Interviewer: The target is a tetrapyrrole methylase domain-containing protein: MGPIFLSASVPLPGRAPFDKDAEPQMIQAAVSALATVALGRRLIVWGGHPAITPMMWASALDLGVQYAGAVRLFQSTLFQDEFPEENRHFGNMTYVDAVDKDRERSLLKMRQQMLVSQPFETAVFIGGMEGIFDEQALFSRLHPNAKCVPVAATGGAARVLADKLQYKVPSDIGPLDFISLFYRELNISPKERRKEMSRSAVPRSIGRPRQGL

The starting design is a 70-residue minibinder: MELTYDEKSKIFKGFADFYAASFRELAAKFKASNSSGEPSDAQKKIIAEFRQAFKELAYELEKELDGYGQ

The two are predicted to dock like this:
């Protein structure tokens, strides 16, 4: 089954307007549920976040650290001096060269490379701020048949996105039963065996030729 | 407090998983007590207070463990 794009962050206090209704404990619980369902069963591709990467890592520690290779992180070299230490615990990091030290252009370039990197079938949006809308718009343009799963219960930009997309939680799933939600929405069976996934040959910059599989 | 990255990660996950389980049990009990299948206004207020308390605790935990960006 297909790779998952994850867009998740925690709106910190003072980051209006998303900080008012965002619930960091709920964001972390949703990420924990996603990791429980998907680690070793699907590739998860995302840009990382210091408040969330520990949750993904703790799930790998619980399930088996060999499954951490199924998490593919993308980061712009613009933030090279500010890279969170926790991102280095995952074995599949891709660094995208910055564009003239321009934050907006560098983030766009990184997001474009991230979102073309896999034939995504699903995007999951958890918590978040303005970047969620940019990532969802780009994702749907590049993967028009793929499913978007905005987790409204976490608050933040994901709740706004759920309203915009008129997304409804399946009627037989409780509103905070994130485990059941992700088994359903990602088309993953609890009986699927978890597998160690091979390191991907994803380019570190847009100018490097890809090597064969 | 000098915790390793692995120890900090396990604490954050343990807290999040505890909250999620506790909230689901509370919400299920409130729904089961109502024929409508929806919490009453008083129960919604209790749920909101529970969520707010855990939100504040989550921020304090992140501060103590230097999780948000440091």
């Amino acid at each position: 089954m297909g790779p998952i794009f994850l867009s998740a962050s925690v709106p910190l206090p003072g980051r209006a307007p998303f900080d008012k209704d965002a619930e960091p404990q709920m964001i972390q619980a949703a990420v924990s549920a996603l990791a429980t369902v998907a680690l070793g069963r699907r590739l998860i591709v995302w840009g990382g976040h210091p408040a969330i990467t520990p949750m993904m890592w703790a799930s790998a520690l619980d399930l088996g650290v060999q499954y951490a290779g199924a998490v593919r992180l993308f980061q712009s070299t613009l933030f090279q001096d500010e890279f969170p230490e926790e991102n280095r615990h995952f074995g599949n990091m891709t660094y995208v060269d910055a564009v003239d030290k321009d934050r907006e252009r560098s983030l766009l370039k990184m997001r474009q490379q991230m979102l073309v990197s896999q034939p995504f079938e699903t995007a999951v949006f958890i918590g978040g701020m303005e970047g969620i809308f940019d990532e969802q718009a780009l994702f749907s343009r590049l993967h028009p048949n793929a499913k978007c799963v905005p987790v409204a219960a976490t608050g933040g930009a994901a709740r706004v996105l759920a309203d915009k997309l008129q997304y409804k939680v399946p009627s037989d799933i409780g509103p905070l039963d994130f485990i059941s939600l992700f088994y359903r929405e990602l088309n993953i069976s609890p009986k699927e065996r978890r597998k160690e996934m091979s390191r991907s040959a994803v380019p570190r910059s847009i100018g490097r030729p890809r090597q064969g599989l | 407090m000098e915790l390793t990255y692995d120890e900090k990660s396990k604490i954050f996950k343990g807290f999040a998983d505890f909250y999620a389980a506790s909230f689901r049990e509370l919400a299920a009990k409130f729904k089961a007590s109502n024929s409508s299948g929806e919490p009453s206004d008083a129960q919604k207020k209790i749920i909101a207070e529970f969520r707010q308390a855990f939100k504040e605790l989550a921020y304090e935990l992140e501060k103590e463990l230097d999780g948000y960006g440091q």

Where do they meet?

Designer: The binder's first helix lies against target helices that include Q25 to S32 and P54 to D62, and reaches target loop residue L176. Its second helix faces target D19 to Q25 and the loop around P13. All structures and changes in binding here are computed, not measured.

Interviewer: Does Y5S make this binder stickier to the target?

Designer: No, it is predicted to be far less sticky. Binder Y5, early in the first helix, nestles against target P54, W57, E86 and H89. With serine, no reliable bound arrangement emerges, probably because so small a side chain cannot cover the surface the ring does.

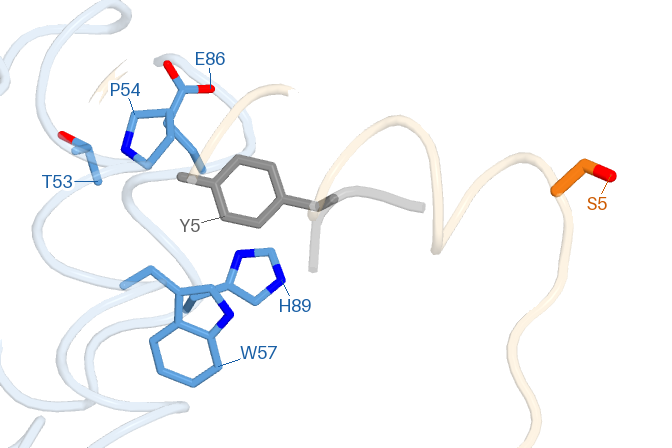
Y5S laid onto the earlier pose near target P54, W57, E86 and H89, with the old side chain gray, the new one orange and target residues blue. The close-ups each come from a single predicted structure, whose polar contacts are dashed; a bond that most other predictions lack is treated as absent in the text.

Interviewer: Can you tell me whether K10G makes it a weaker binder?

Designer: Not weaker, just about equivalent in the prediction. In the first helix, K10 rests against target L61, whereas glycine only grazes target A58. The lysine contact seems dispensable, but removing it gains nothing, so K10 stays.

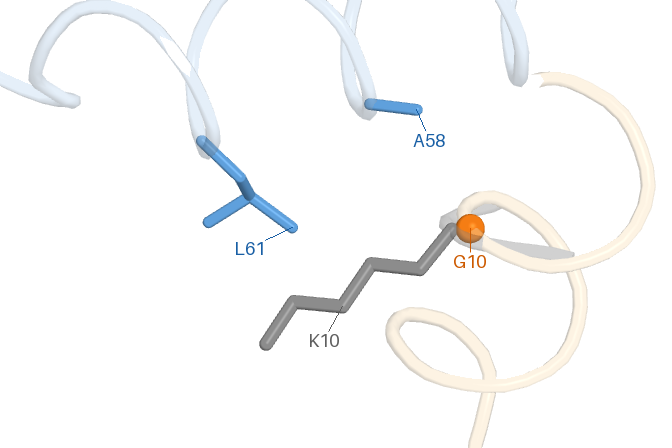
K10G beside target A58 and L61.

Interviewer: In the model, does D17S tighten or loosen the complex?

Designer: It loosens the modelled complex greatly. D17, in the binder's first helix, hydrogen-bonds to target S32, and the variant cannot be placed with confidence. Serine can also hydrogen-bond, but being shorter and uncharged, it may be a poor stand-in for the carboxylate.

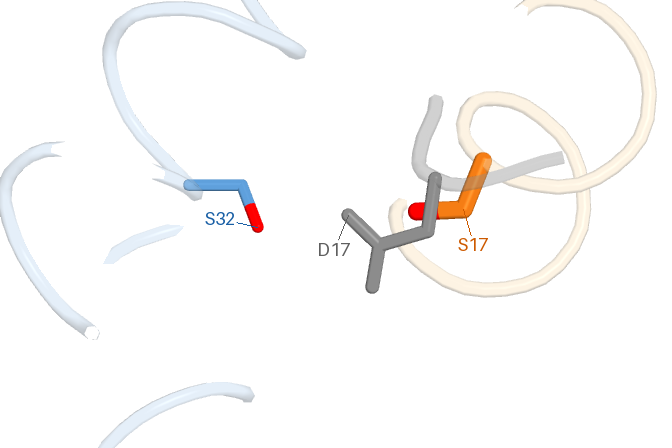
D17S overlaid on the earlier pose, with target S32.

Interviewer: True or false: D6A, F12L and K55F together would cost the binder some binding.

Designer: True, much of the predicted binding is lost. In the first helix, D6 hydrogen-bonds to target W57 and touches L61, while F12 skims target P54 and M55. In the second, K55 hydrogen-bonds to the target backbone at D19, K20 and A22. The variant has no dependable pose. Alanine and phenylalanine cannot make those side-chain bonds, but this combination cannot single out a culprit.

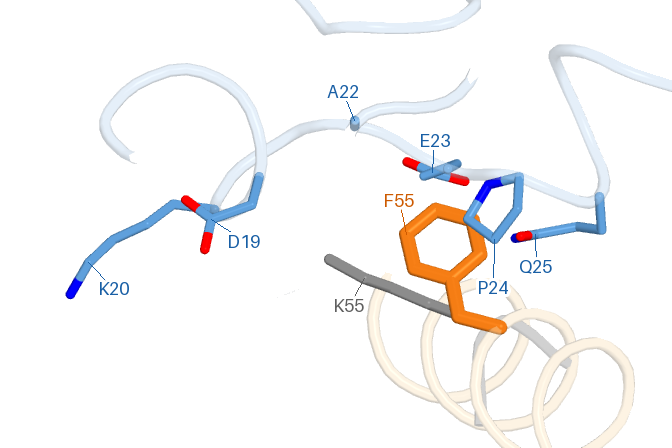
K55F on the earlier pose, near target D19, K20, A22 and P24.

Interviewer: Relative to the best design so far, would F12D be expected to raise or lower binding?

Designer: Lower it, most likely, and by a lot. Binder F12 only brushes target P54 and M55, so its contacts hardly explain why the variant finds no convincing fit. Possibly a charge is costly beside those nonpolar residues, or the ring supports the binder's own fold.

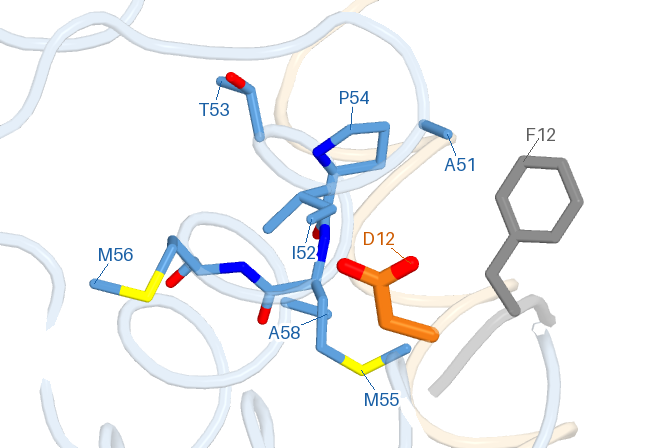
F12D superimposed on the earlier pose, near target P54 and M55.

Interviewer: Does K55L alone make the binder stickier?

Designer: No, far less sticky by prediction. Binder K55 leans on target P24 while donating hydrogen bonds to the backbone of D19, K20 and A22. Leucine keeps hydrocarbon but lacks the amino group, and its pose is unresolved. That suggests the polar tip matters, which also fits the variant containing K55F.

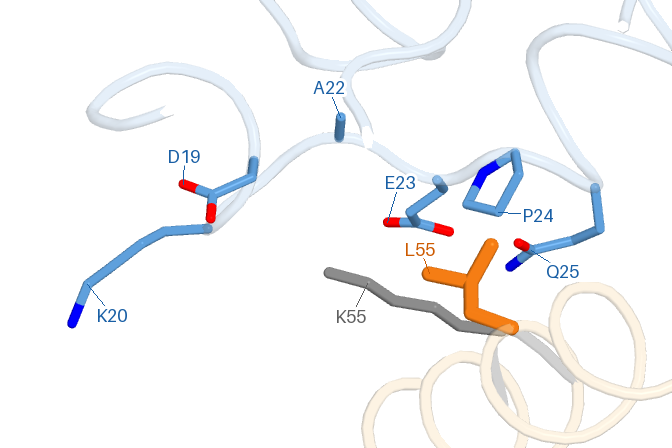
K55L on the earlier pose, with target D19, K20, A22 and P24.

Interviewer: I wonder whether R51L makes it a weaker binder.

Designer: Yes, a much weaker one in the model. R51, on the second helix, forms a salt bridge with target E23 and a hydrogen bond involving the backbone at target Q25. Leucine's side chain can supply neither, which plausibly explains why no trustworthy complex forms. The starting design remains the best so far.

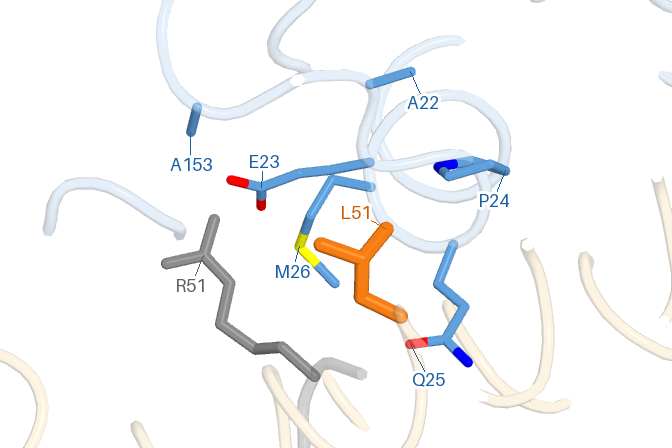
R51L among target E23, P24, Q25 and M26.

Interviewer: Does E62L tighten or loosen the computed complex?

Designer: It tightens the computed complex greatly. Binder E62, in the second helix, has no lasting target contact, whereas leucine settles against target P24. Elsewhere, binder K13 gains contact with target S32 and binder L65 with target P54, although binder D66 now sits near the like-charged target E86. A nonpolar side chain probably suits the proline ring better than a carboxylate that prefers water. E62L is carried forward.

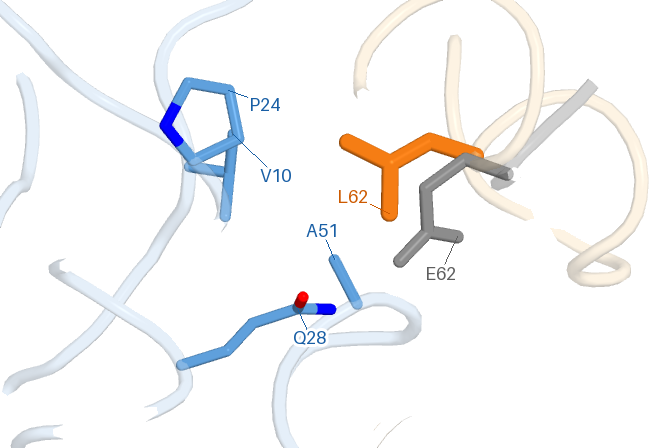
E62L with target V10, P24, Q28 and A51.

Interviewer: True or false: adding A20L would cost some binding.

Designer: False; predicted binding is retained at about the same level. A20, in the first helix, just reaches target M26, A29 and L176, and leucine makes fuller contact with M26 and L176. Binder F12 also gains target P24, Q28 and M55, but binder K13 loses packing against S32 and M55, and binder A16 against A29. The gains and losses may cancel, and this variant is set aside.

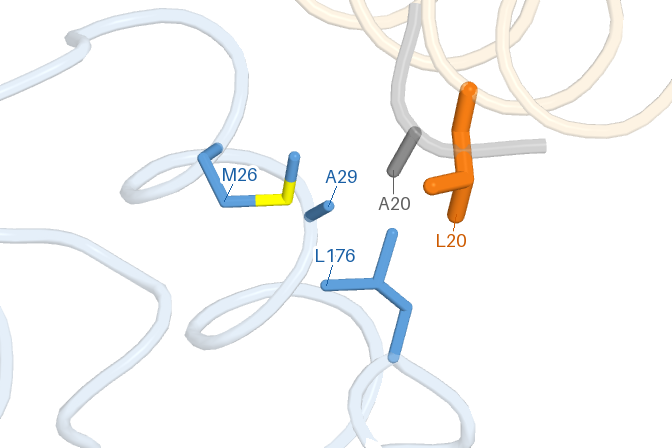
A20L near target M26, A29 and L176.

Interviewer: Would K10R be expected to raise or lower binding?

Designer: Neither; expected binding is about unchanged. Arginine lies against target L61 just as lysine does. Together with the glycine result, this suggests a tolerant binder position. Lysine stays.

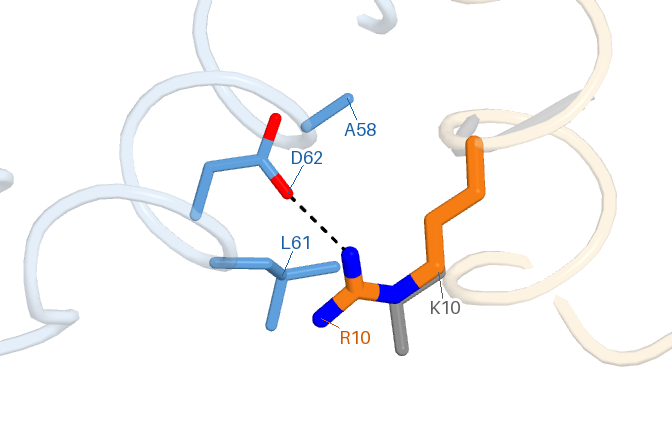
K10R beside target A58, L61 and D62.

Interviewer: Do K13V, A16D and F23I together make the binder stickier?

Designer: No, the prediction is far less sticky. All three sit in the first helix. K13 makes a salt bridge to target D62, hydrogen-bonds to S32 and lies along M55, A58 and S59. Binder A16 fits against target Q28 and A29, and binder F23 grazes target L176. The variant cannot be positioned reliably. Losing the salt bridge or crowding a charge into alanine's space could each be responsible, but neither is isolated.

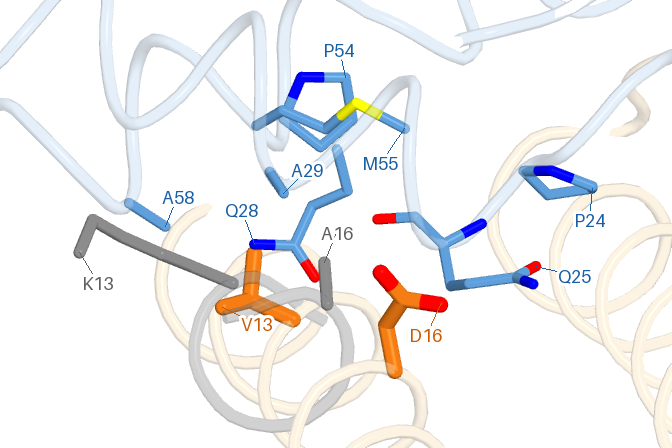
K13V and A16D with target Q28, A29, M55 and A58.

Interviewer: Might you tell me whether Y59M makes it a weaker binder?

Designer: Yes, it is predicted to be much weaker. Y59, on the second helix, spans target V10, P13 and P24 and hydrogen-bonds to the backbone of P11. Methionine keeps only P24. Hydrogen bonds from binder Y19 to target E23 and binder K55 to target D19 also go, and new contacts with target Q25 and L176 apparently do not compensate. This loop seems to favor a broad ring with a polar tip.

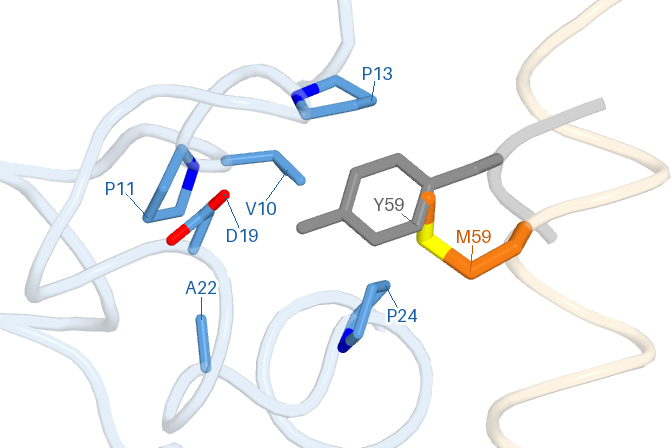
Y59M against target V10, P11, P13 and P24.

Interviewer: In the model, do S9A, A20L and K45E tighten or loosen the complex?

Designer: Neither; the modelled complex is about as tight. In the first helix, S9 touches target P54 and A58, and alanine keeps only P54. Binder L20 again meets target M26 and L176, with the same trade-offs elsewhere. Position 45, in the second helix, makes no persistent contact with either charge. The combination is not kept.

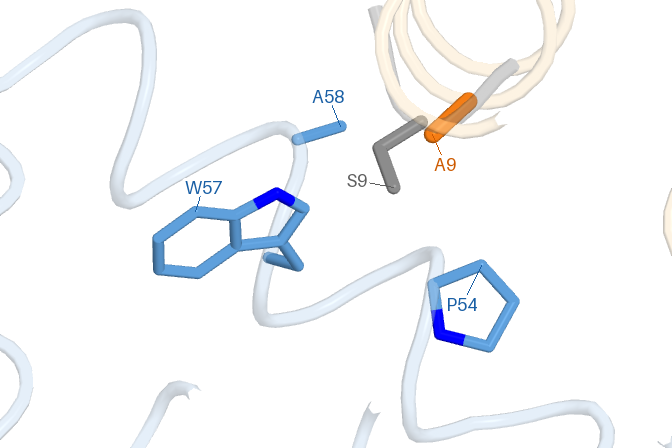
S9A near target P54, W57 and A58.

Interviewer: True or false: Q70H would cost some binding.

Designer: False; computed binding is about the same. Q70, the binder's terminal residue, only skims target E82, and histidine holds no stable contact. This tip probably contributes little, and the best design so far still carries only E62L.

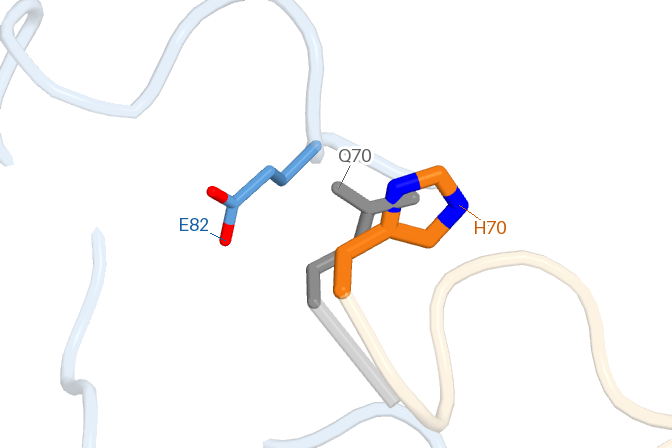
Q70H with target E82.

Interviewer: Relative to that design, would D66F raise or lower binding?

Designer: Raise it, according to the prediction. D66, on the second helix, puts a negative charge near target E86. Phenylalanine removes that pairing and rests on target P54, so both relief of repulsion and nonpolar contact may help. Contacts at binder F12, K13 and A16 shift as they do with A20L, where there is no net benefit, making that shift a less likely explanation. D66F is carried forward.

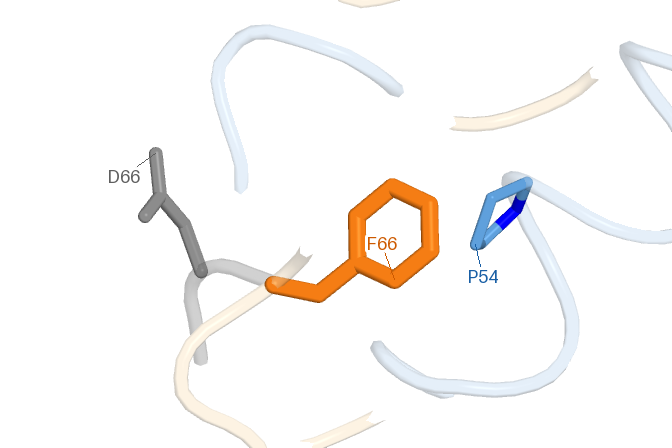
D66F beside target P54.

Interviewer: Do A20L, F23L and R24K together make the binder stickier?

Designer: Yes, stickier in the model. In the best design so far, first-helix residues A20 and R24 have no consistent target contact. Now L20 reaches target M26 and L176, while K24 lies against target L176 and hydrogen-bonds to its backbone. Binder L23 keeps the L176 contact that phenylalanine makes, and binder A58 gains target Q25. A20L alone is neutral in an earlier background, so it may depend on its neighbors, but the credit belongs to the group. All three are kept.

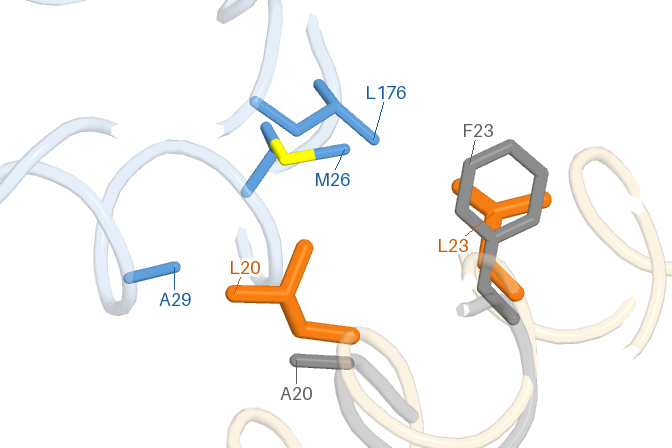
A20L and F23L with target M26, A29 and L176.

Interviewer: Which design is best overall?

Designer: The one carrying A20L, F23L, R24K, E62L and D66F, which has a confidently modelled interface and is predicted to bind far better than the start: MELTYDEKSKIFKGFADFYLASLKELAAKFKASNSSGEPSDAQKKIIAEFRQAFKELAYELLKELFGYGQ

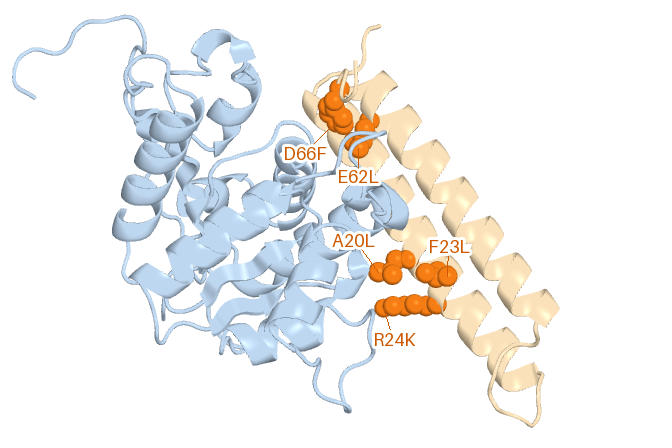
The whole final complex, with the target pale blue, the binder pale orange and side chains that differ from the start as orange spheres.

Interviewer: What does this target want from a binder?

Designer: The predictions favor substantial nonpolar or aromatic side chains over the target's prolines: binder L62 on P24, F66 on P54, Y5 against P54 and W57, and Y59 across P13 and P24. They also favor keeping particular polar partners: binder R51 for target E23, K55 for the target backbone at D19, K20 and A22, and D17, although its bond to target S32 is not evident in the final complex.

Binder L20, L23 and K24 are favored as a set around target L176. Keeping binder K13 opposite target D62 and a small residue at 16 looks prudent, though that evidence comes from a combined variant. Binder positions 9, 10, 45 and 70 tolerate the substitutions tried.

The predictions argue against shrinking binder Y5 or D17 to serine, trading Y59's ring for methionine, replacing R51 or K55 with leucine, and placing acidic side chains at 12, 62 or 66. Nonpolar bulk appears to help where it replaces an unpartnered charge beside a proline, and to hurt where the charge already has a partner.